Tuning an antibody Fv against a Streptomyces phosphopantetheine-binding protein

This site posed a problem of mixed chemistry: a small, largely helical surface where acidic side chains lay among hydrophobic ones. Covering the greasy parts risked stripping water from carboxylates without giving them a partner. The target was a Streptomyces phosphopantetheine-binding protein, possibly just one domain of it. All structures here were predicted, and each verdict on binding came from evaluating the modelled interface rather than from experiment.

Target sequence: MTPVAAHLAQARDLLRGCLRPPSMSDLISDTDLLAYAGVDSLATIQLIARCEAVLDRPLTPHEAGGLDSITAVAELLATSPAAGTGTSTEGTSERGRA

Starting Fv: VH: QVQLVQSGAEVKKPGSSVKVSCKASGGTISNLVISWVRQAPGQGLEWMGWIFSKFGNTNYAQKFQGRVIITADESSNTAYMELNSLKSEDTAVYYCAKVGSARDPGGSPGGRGGLDIWGQGTMVTVSS VL: DIVLTQTPLSLPVSLGDQASISCRSSQSLLNILIPNSLHWYLQKPGQSPKLLIYKVSNRASGVPDRFSGSGSGTDFTLKISRVEAEDLGVYFCSQDDFFMRETFGAGTKLELK

This is the structural model for those sequences.
Amino acid sequence: MTPVAAHLAQARDLLRGCLRPPSMSDLISDTDLLAYAGVDSLATIQLIARCEAVLDRPLTPHEAGGLDSITAVAELLATSPAAGTGTSTEGTSERGRA
Amino acid sequence: QVQLVQSGAEVKKPGSSVKVSCKASGGTISNLVISWVRQAPGQGLEWMGWIFSKFGNTNYAQKFQGRVIITADESSNTAYMELNSLKSEDTAVYYCAKVGSARDPGGSPGGRGGLDIWGQGTMVTVSS
Amino acid sequence: DIVLTQTPLSLPVSLGDQASISCRSSQSLLNILIPNSLHWYLQKPGQSPKLLIYKVSNRASGVPDRFSGSGSGTDFTLKISRVEAEDLGVYFCSQDDFFMRETFGAGTKLELK
Repeated sequence: MTPVAAHLAQARDLLRGCLRPPSMSDLISDTDLLAYAGVDSLATIQLIARCEAVLDRPLTPHEAGGLDSITAVAELLATSPAAGTGTSTEGTSERGRA
Repeated sequence: QVQLVQSGAEVKKPGSSVKVSCKASGGTISNLVISWVRQAPGQGLEWMGWIFSKFGNTNYAQKFQGRVIITADESSNTAYMELNSLKSEDTAVYYCAKVGSARDPGGSPGGRGGLDIWGQGTMVTVSS
Repeated sequence: DIVLTQTPLSLPVSLGDQASISCRSSQSLLNILIPNSLHWYLQKPGQSPKLLIYKVSNRASGVPDRFSGSGSGTDFTLKISRVEAEDLGVYFCSQDDFFMRETFGAGTKLELK
């Protein structure tokens, strides 16, 4: 299983919270281009905000502009290995005393 | 690899309509976003519209709104562009092209791709 | 609506020259709703356009590394480090807005002196 595959369900859940109705996310395949599937600008702004909340940081313009599929959201989430719990530095980074 | 093959050249009179076909192979038309772009002789590229038939979604350039109809037939794996009320100014080569996706070979997943696969073009000549 | 202005419209070169083509957008392409979705195409005589560069700086499959793209906001550049005969033709920049509406520049003809 790839790190991306491990985040697909989380990515779909984030998108689901942005859609009216939320069940629209069930019609969208992981690789479908979201804007062409009908995900509008308001939903996209909300998706960016939800990704920022999970990662606990702002997205760069490149990252924000790259969220064109559920797979792309999963790839973004996978770039933060510790983000699965909402904290990225617990344990190992404690030895850095920062 | 997706390929797009278009119908042959057409000669039309002003006021008539033309329907250009774009047959996909190596992929299912309902999973593709197909964009239509035209080029008048010696001129640049002009976007006409796109279709994502899986969702029944289309978008047409304002210039062509009301005259262009873009459809797809899943049983024949073919997209169509119909342009009505033809004028001499509509003389052009008409292209179908696929919008790039996260599945593109060597491509960046999650990016908004350009038009990565193009048909060969269909010359439509409108003359009296 | 976004207008893309290409300069120059014609660029005469000798083989082996470096070439540089500019595309300027009437509005910034760097914002939350319209991220940098600027692309470059080459159309050789008698052929369909072919994608060269997508999303400002990413080379499409099979495109040689002598092609590079750069820029952000309103100003974008395509560079060819050493022009070869197969590079001759018309270069178009394009952008996709968030509603997936496409706009093309008028083109730049790269031709031998």

HC and LC mark the antibody's heavy and light chains, each numbered sequentially, and residues without either label belong to the target. At the start, HC Val33, Trp50, Phe52 and Val99 and LC Met100 surrounded Tyr36, while HC Lys54 paired with Asp32. Each mutant was built from, and compared with, the best design so far.

The first mutant had tyrosine in place of HC Val99, arginine in place of HC Ser101, aspartate in place of LC Ile32 and tyrosine in place of LC Phe98. It was expected to hurt badly. HC Val99 had touched Leu33 and Tyr36, HC Ser101 Leu33, and LC Phe98 Ser41. Crowding was plausible, but no reliable pose emerged to check it.

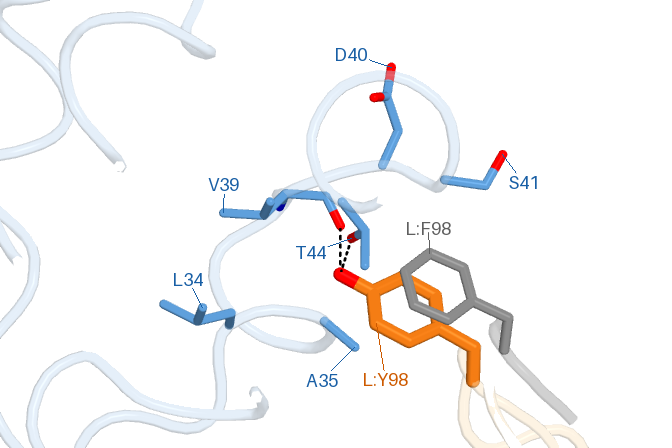
Tyrosine in place of LC Phe98 near Asp40 and Ser41, with the old side chain gray, the new one orange and target residues blue. Throughout, dashed lines are the polar contacts of just the one model drawn; the text goes by what most predictions agree on, which may be fewer bonds.

Threonine in place of HC Val33 was also expected to hurt severely. This CDR-H1 valine had rested against Tyr36, and the mutant could not be placed confidently. Threonine has nearly the same shape, so burying its hydroxyl was the likely cost.

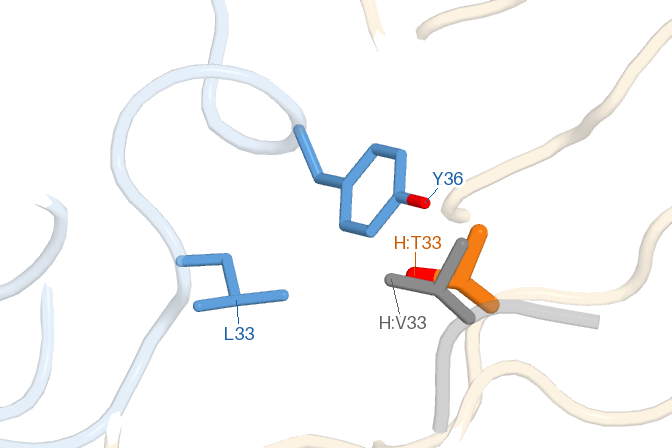
Threonine in place of HC Val33, beside Leu33 and Tyr36.

Glutamate in place of HC Ser108, with glycine in place of LC Pro35, was expected to help, and both were kept. HC position 108 made no lasting contact either way, and the glycine only grazed Gly65, where proline had packed. The contacts did not explain the gain, although CDR-L1 may have become freer to settle.

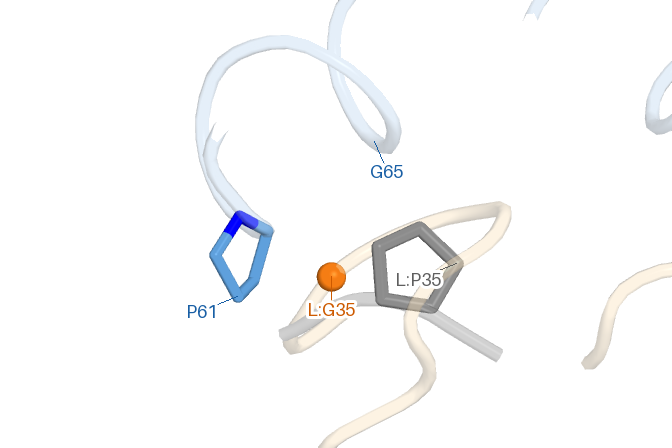
Glycine in place of LC Pro35, near Pro61 and Gly65.

Arginine in place of LC Ile32 was expected to help, and it was carried forward. Isoleucine had offered only a backbone hydrogen bond to Gly65. Arginine formed a salt bridge with Glu52, suggesting that its length and charge suited this helix.

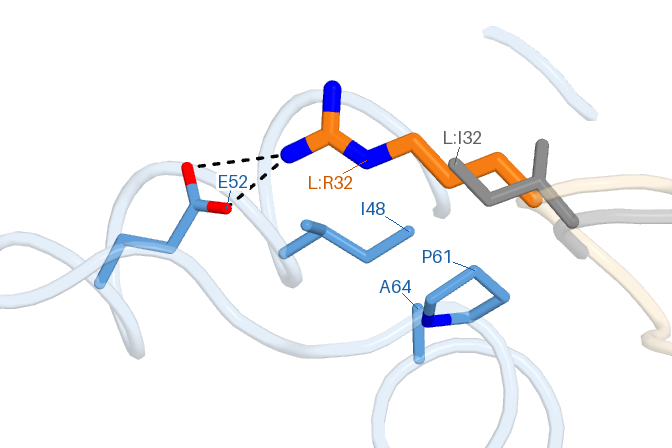
Arginine in place of LC Ile32, with Ile48, Glu52 and Ala64.

Next came leucine in place of HC Val99, arginine in place of HC Ala102, phenylalanine in place of LC Arg32 and asparagine in place of LC Ile34. Together they were expected to hurt greatly. Phenylalanine traded the Glu52 salt bridge for packing against Ile45 and Ile48. Leucine kept valine's partners, and the new arginine and asparagine found none. No single mutation could be blamed.

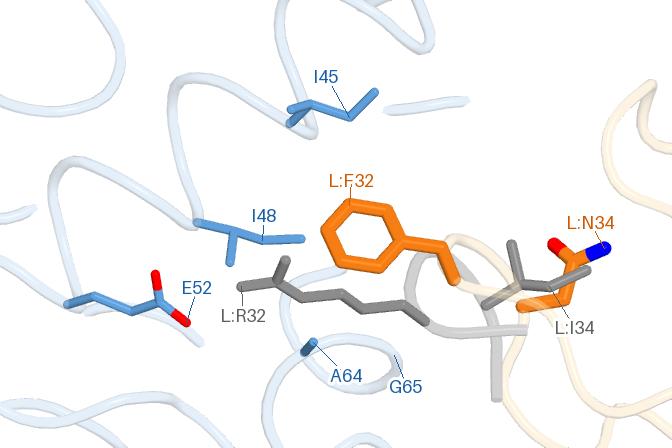
Phenylalanine in place of LC Arg32 and asparagine in place of LC Ile34, near Ile45, Ile48, Glu52 and Gly65.

Another mutant combined isoleucine in place of HC Phe52, glutamine in place of HC Arg103, aspartate in place of HC Pro105 and leucine in place of LC Met100. It was expected to hurt heavily, and its pose was uncertain. HC Phe52 had covered Asp32, Tyr36 and Ala37, and LC Met100 Ala35 and Tyr36, so disturbing that cluster was a reasonable suspect.

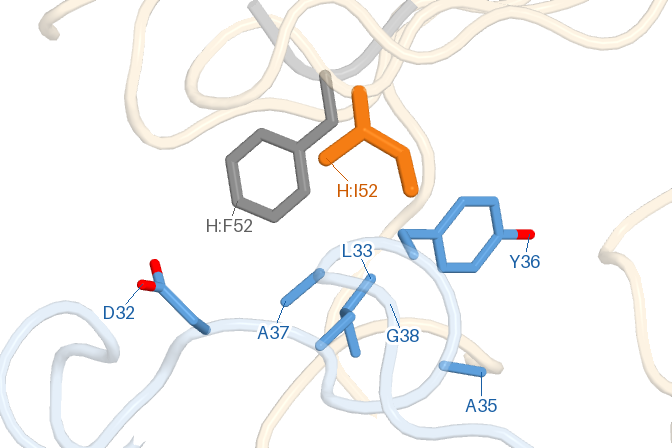
Isoleucine in place of HC Phe52, overlaid on the earlier pose near Asp32, Tyr36 and Ala37.

Threonine in place of HC Ser101, leucine in place of HC Ala102, threonine in place of LC Asn36 and proline in place of LC Phe99 were jointly expected to help. All four stayed. The old CDR-H3 pair had only brushed the target, whereas HC Thr101 packed against Thr31 and HC Leu102 reached Thr71 and Ala72. Neither LC position made steady contact, but LC Gly35 gained a backbone hydrogen bond to Gly65. Fuller packing probably contributed, though credit belonged to the set.

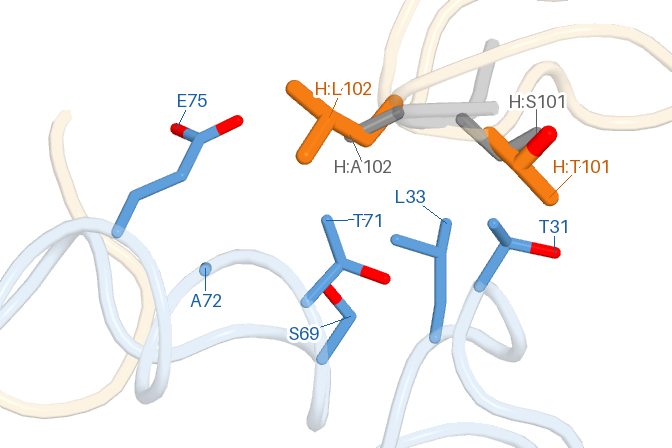
Leucine in place of HC Ala102 and threonine in place of HC Ser101, near Thr31, Thr71 and Ala72.

A mutant with glutamine in place of HC Thr101, arginine in place of LC Asn31, methionine in place of LC Arg32 and arginine in place of LC Met100 was expected to hurt. Glutamine hydrogen-bonded to the Thr31 backbone, but LC position 32 lost Glu52, Ala64 and Gly65, and LC Arg100 hardly reached Tyr36. LC Phe98 also left Asp40 and Ser41. Those losses apparently outweighed the gain.

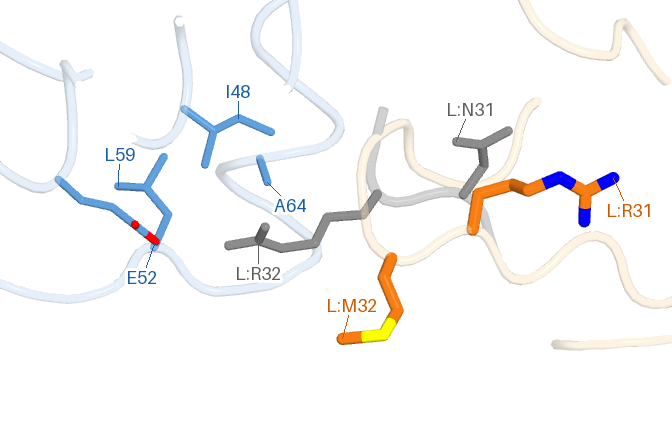
Methionine in place of LC Arg32 and arginine in place of LC Asn31, near Ile48, Glu52 and Ala64.

Arginine in place of HC Phe55, phenylalanine in place of HC Asn57, tyrosine in place of LC Arg32 and valine in place of LC Asp96 were expected to make little difference, and were not kept. HC Arg55 still packed against Leu27 and Ala37 and hydrogen-bonded to the Ala37 backbone, as the asparagine had. LC Tyr32 gave up Glu52 but met Ile48 and retained the Gly65 bond. The trades may have cancelled out.

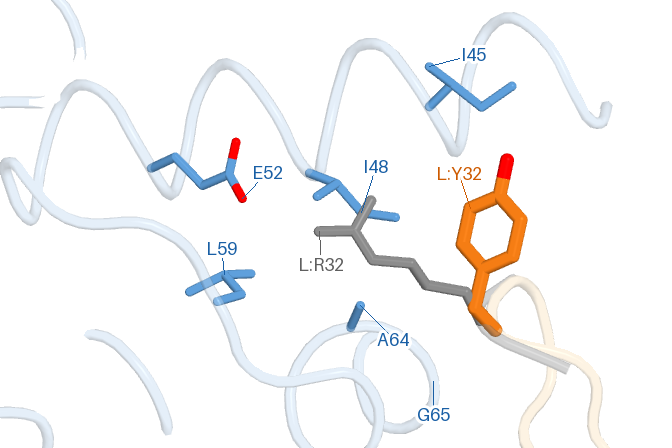
Tyrosine in place of LC Arg32, with Ile48, Glu52 and Gly65.

Serine in place of HC Arg112 was expected to hurt. This CDR-H3 arginine had made a salt bridge with Asp68 and a hydrogen bond to the Gly66 backbone. Serine managed only a hydrogen bond to Asp68, so both reach and charge seemed useful.

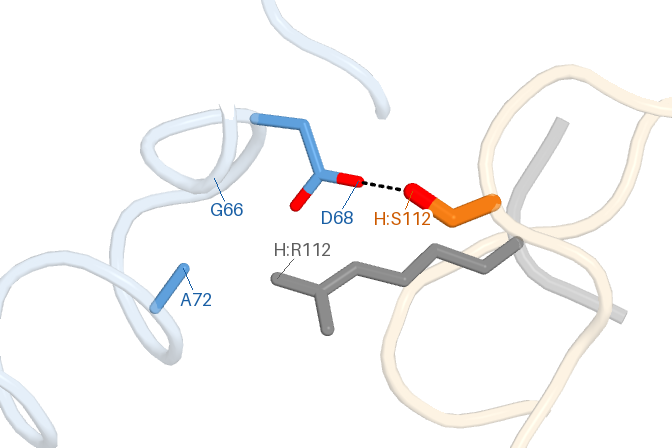
Serine in place of HC Arg112, near Gly66 and Asp68.

Glutamine in place of HC Arg103, paired with isoleucine in place of LC Leu33, was expected to hurt too. The arginine's salt bridge with Glu75 disappeared, and isoleucine kept Thr44 while exchanging Ser41 for Ile45. Either change could have been responsible.

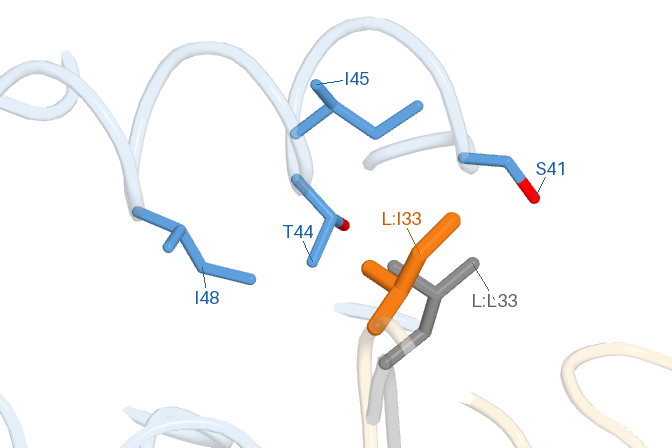
Isoleucine in place of LC Leu33, near Ser41, Thr44 and Ile45.

Tyrosine in place of HC Gly100 was expected to hurt sharply. Both residues only skimmed Leu33, yet HC Thr101 lost Thr31, HC Arg112 lost Gly66 and LC Arg32 lost Glu52. The damage looked indirect, as though CDR-H3 needed glycine to hold its shape.

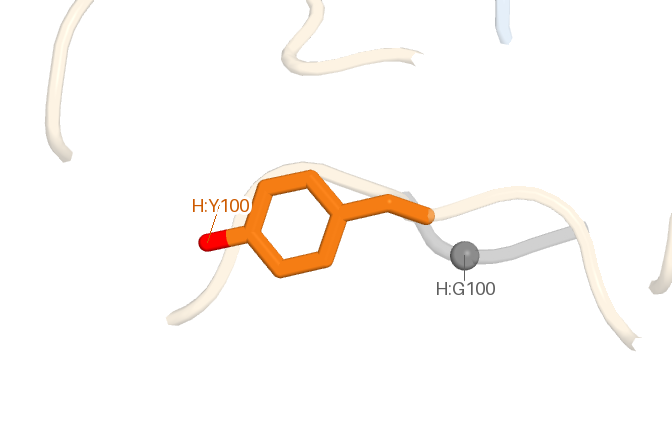
Tyrosine in place of HC Gly100, with no target residue close enough to draw.

With leucine in place of LC Gly35, no real change was expected, and glycine stayed. Leucine preserved the backbone bond to Gly65 and added packing against His62 and Gly65, while LC Arg32 lost its contacts. The Glu52 salt bridge therefore seemed replaceable.

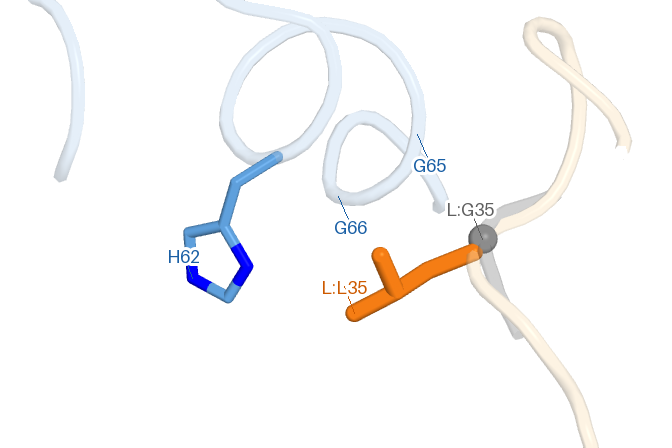
Leucine in place of LC Gly35, beside His62 and Gly65.

Glycine in place of HC Arg103, with tryptophan in place of LC Leu33, was expected to hurt. Tryptophan left Ser41 and spread over Thr44, Ile45 and Ile48, but the salt bridges to Glu75 and Glu52 both went. The larger hydrophobic contact apparently did not compensate.

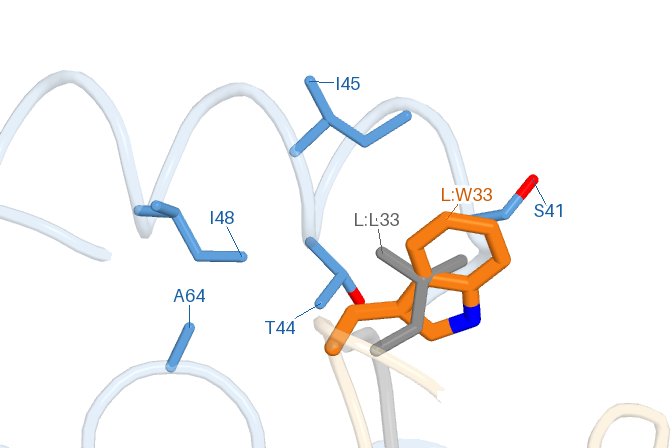
Tryptophan in place of LC Leu33, near Thr44, Ile45 and Ile48.

Aspartate in place of HC Val99, glutamate in place of HC Arg112, phenylalanine in place of LC Arg32 and aspartate in place of LC Phe98 were expected to hurt severely. No trustworthy pose remained. The mutations removed the partners of Asp68 and Glu52 and put acids where side chains had packed against Tyr36 and Asp40, making repulsion and buried charge likely causes.

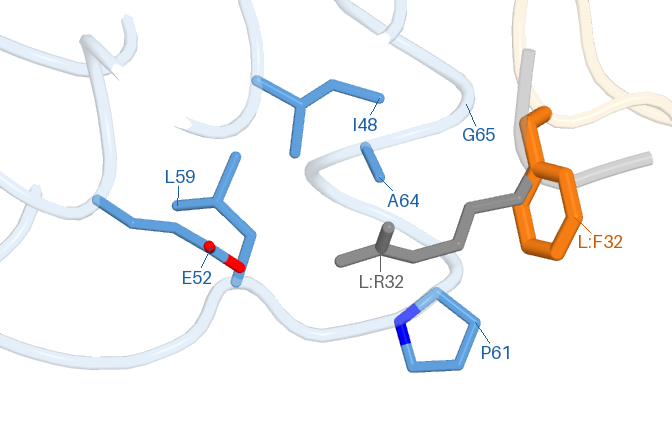
Phenylalanine in place of LC Arg32, near Ile48, Glu52 and Ala64.

Isoleucine in place of HC Lys54, aspartate in place of HC Val99, glutamine in place of LC Leu33 and arginine in place of LC Gly35 were expected to hurt badly. The antibody shifted on the target. HC position 54 lost Ser29 and Asp32, glutamine left Ser41 and Thr44, and aspartate sat against Tyr36. New salt bridges from LC Arg35 to Asp68 and HC Arg103 to Asp32 did not rescue it.

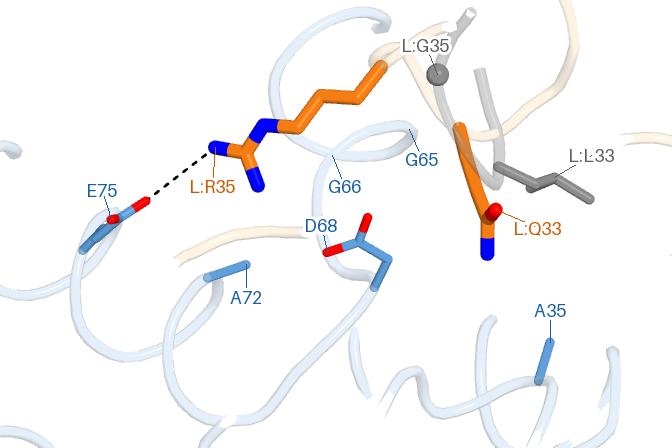
Glutamine in place of LC Leu33 and arginine in place of LC Gly35, with the old binder overlaid on the new pose near Gly65 and Asp68.

The overall best design carried HC Thr101, Leu102 and Glu108 and LC Arg32, Gly35, Thr36 and Pro99. It had a confidently modelled interface and was expected to bind far better than the starting Fv.

Final Fv: VH: QVQLVQSGAEVKKPGSSVKVSCKASGGTISNLVISWVRQAPGQGLEWMGWIFSKFGNTNYAQKFQGRVIITADESSNTAYMELNSLKSEDTAVYYCAKVGTLRDPGGEPGGRGGLDIWGQGTMVTVSS VL: DIVLTQTPLSLPVSLGDQASISCRSSQSLLNRLIGTSLHWYLQKPGQSPKLLIYKVSNRASGVPDRFSGSGSGTDFTLKISRVEAEDLGVYFCSQDDFPMRETFGAGTKLELK

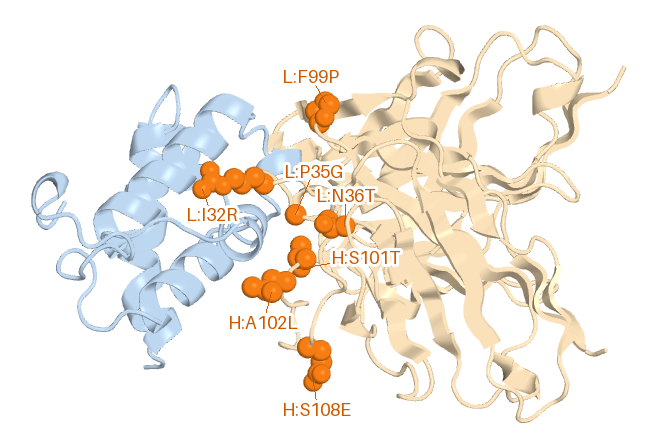
The final complex, with the target pale blue, the binder pale orange and the changed side chains as orange spheres.

The predictions favored a hydrophobic cradle for Tyr36, built from HC Val33, Trp50, Phe52 and Val99 and LC Met100. Around it they favored long, positive side chains: HC Lys54 at Asp32, HC Arg112 at Asp68, HC Arg103 at Glu75 and LC Arg32 at Glu52. Only HC Arg112 and LC Arg32 were tested alone, and other packing could apparently stand in for the latter. The preferred design also had modest packing residues at HC 101 and 102, LC Leu33 and Phe98 against Ser41, and CDR-L1 backbone bonds to Gly65. The changes to avoid were polar groups in the Tyr36 cradle, bulk at HC Gly100 and, on less direct evidence, acids facing the target's carboxylates.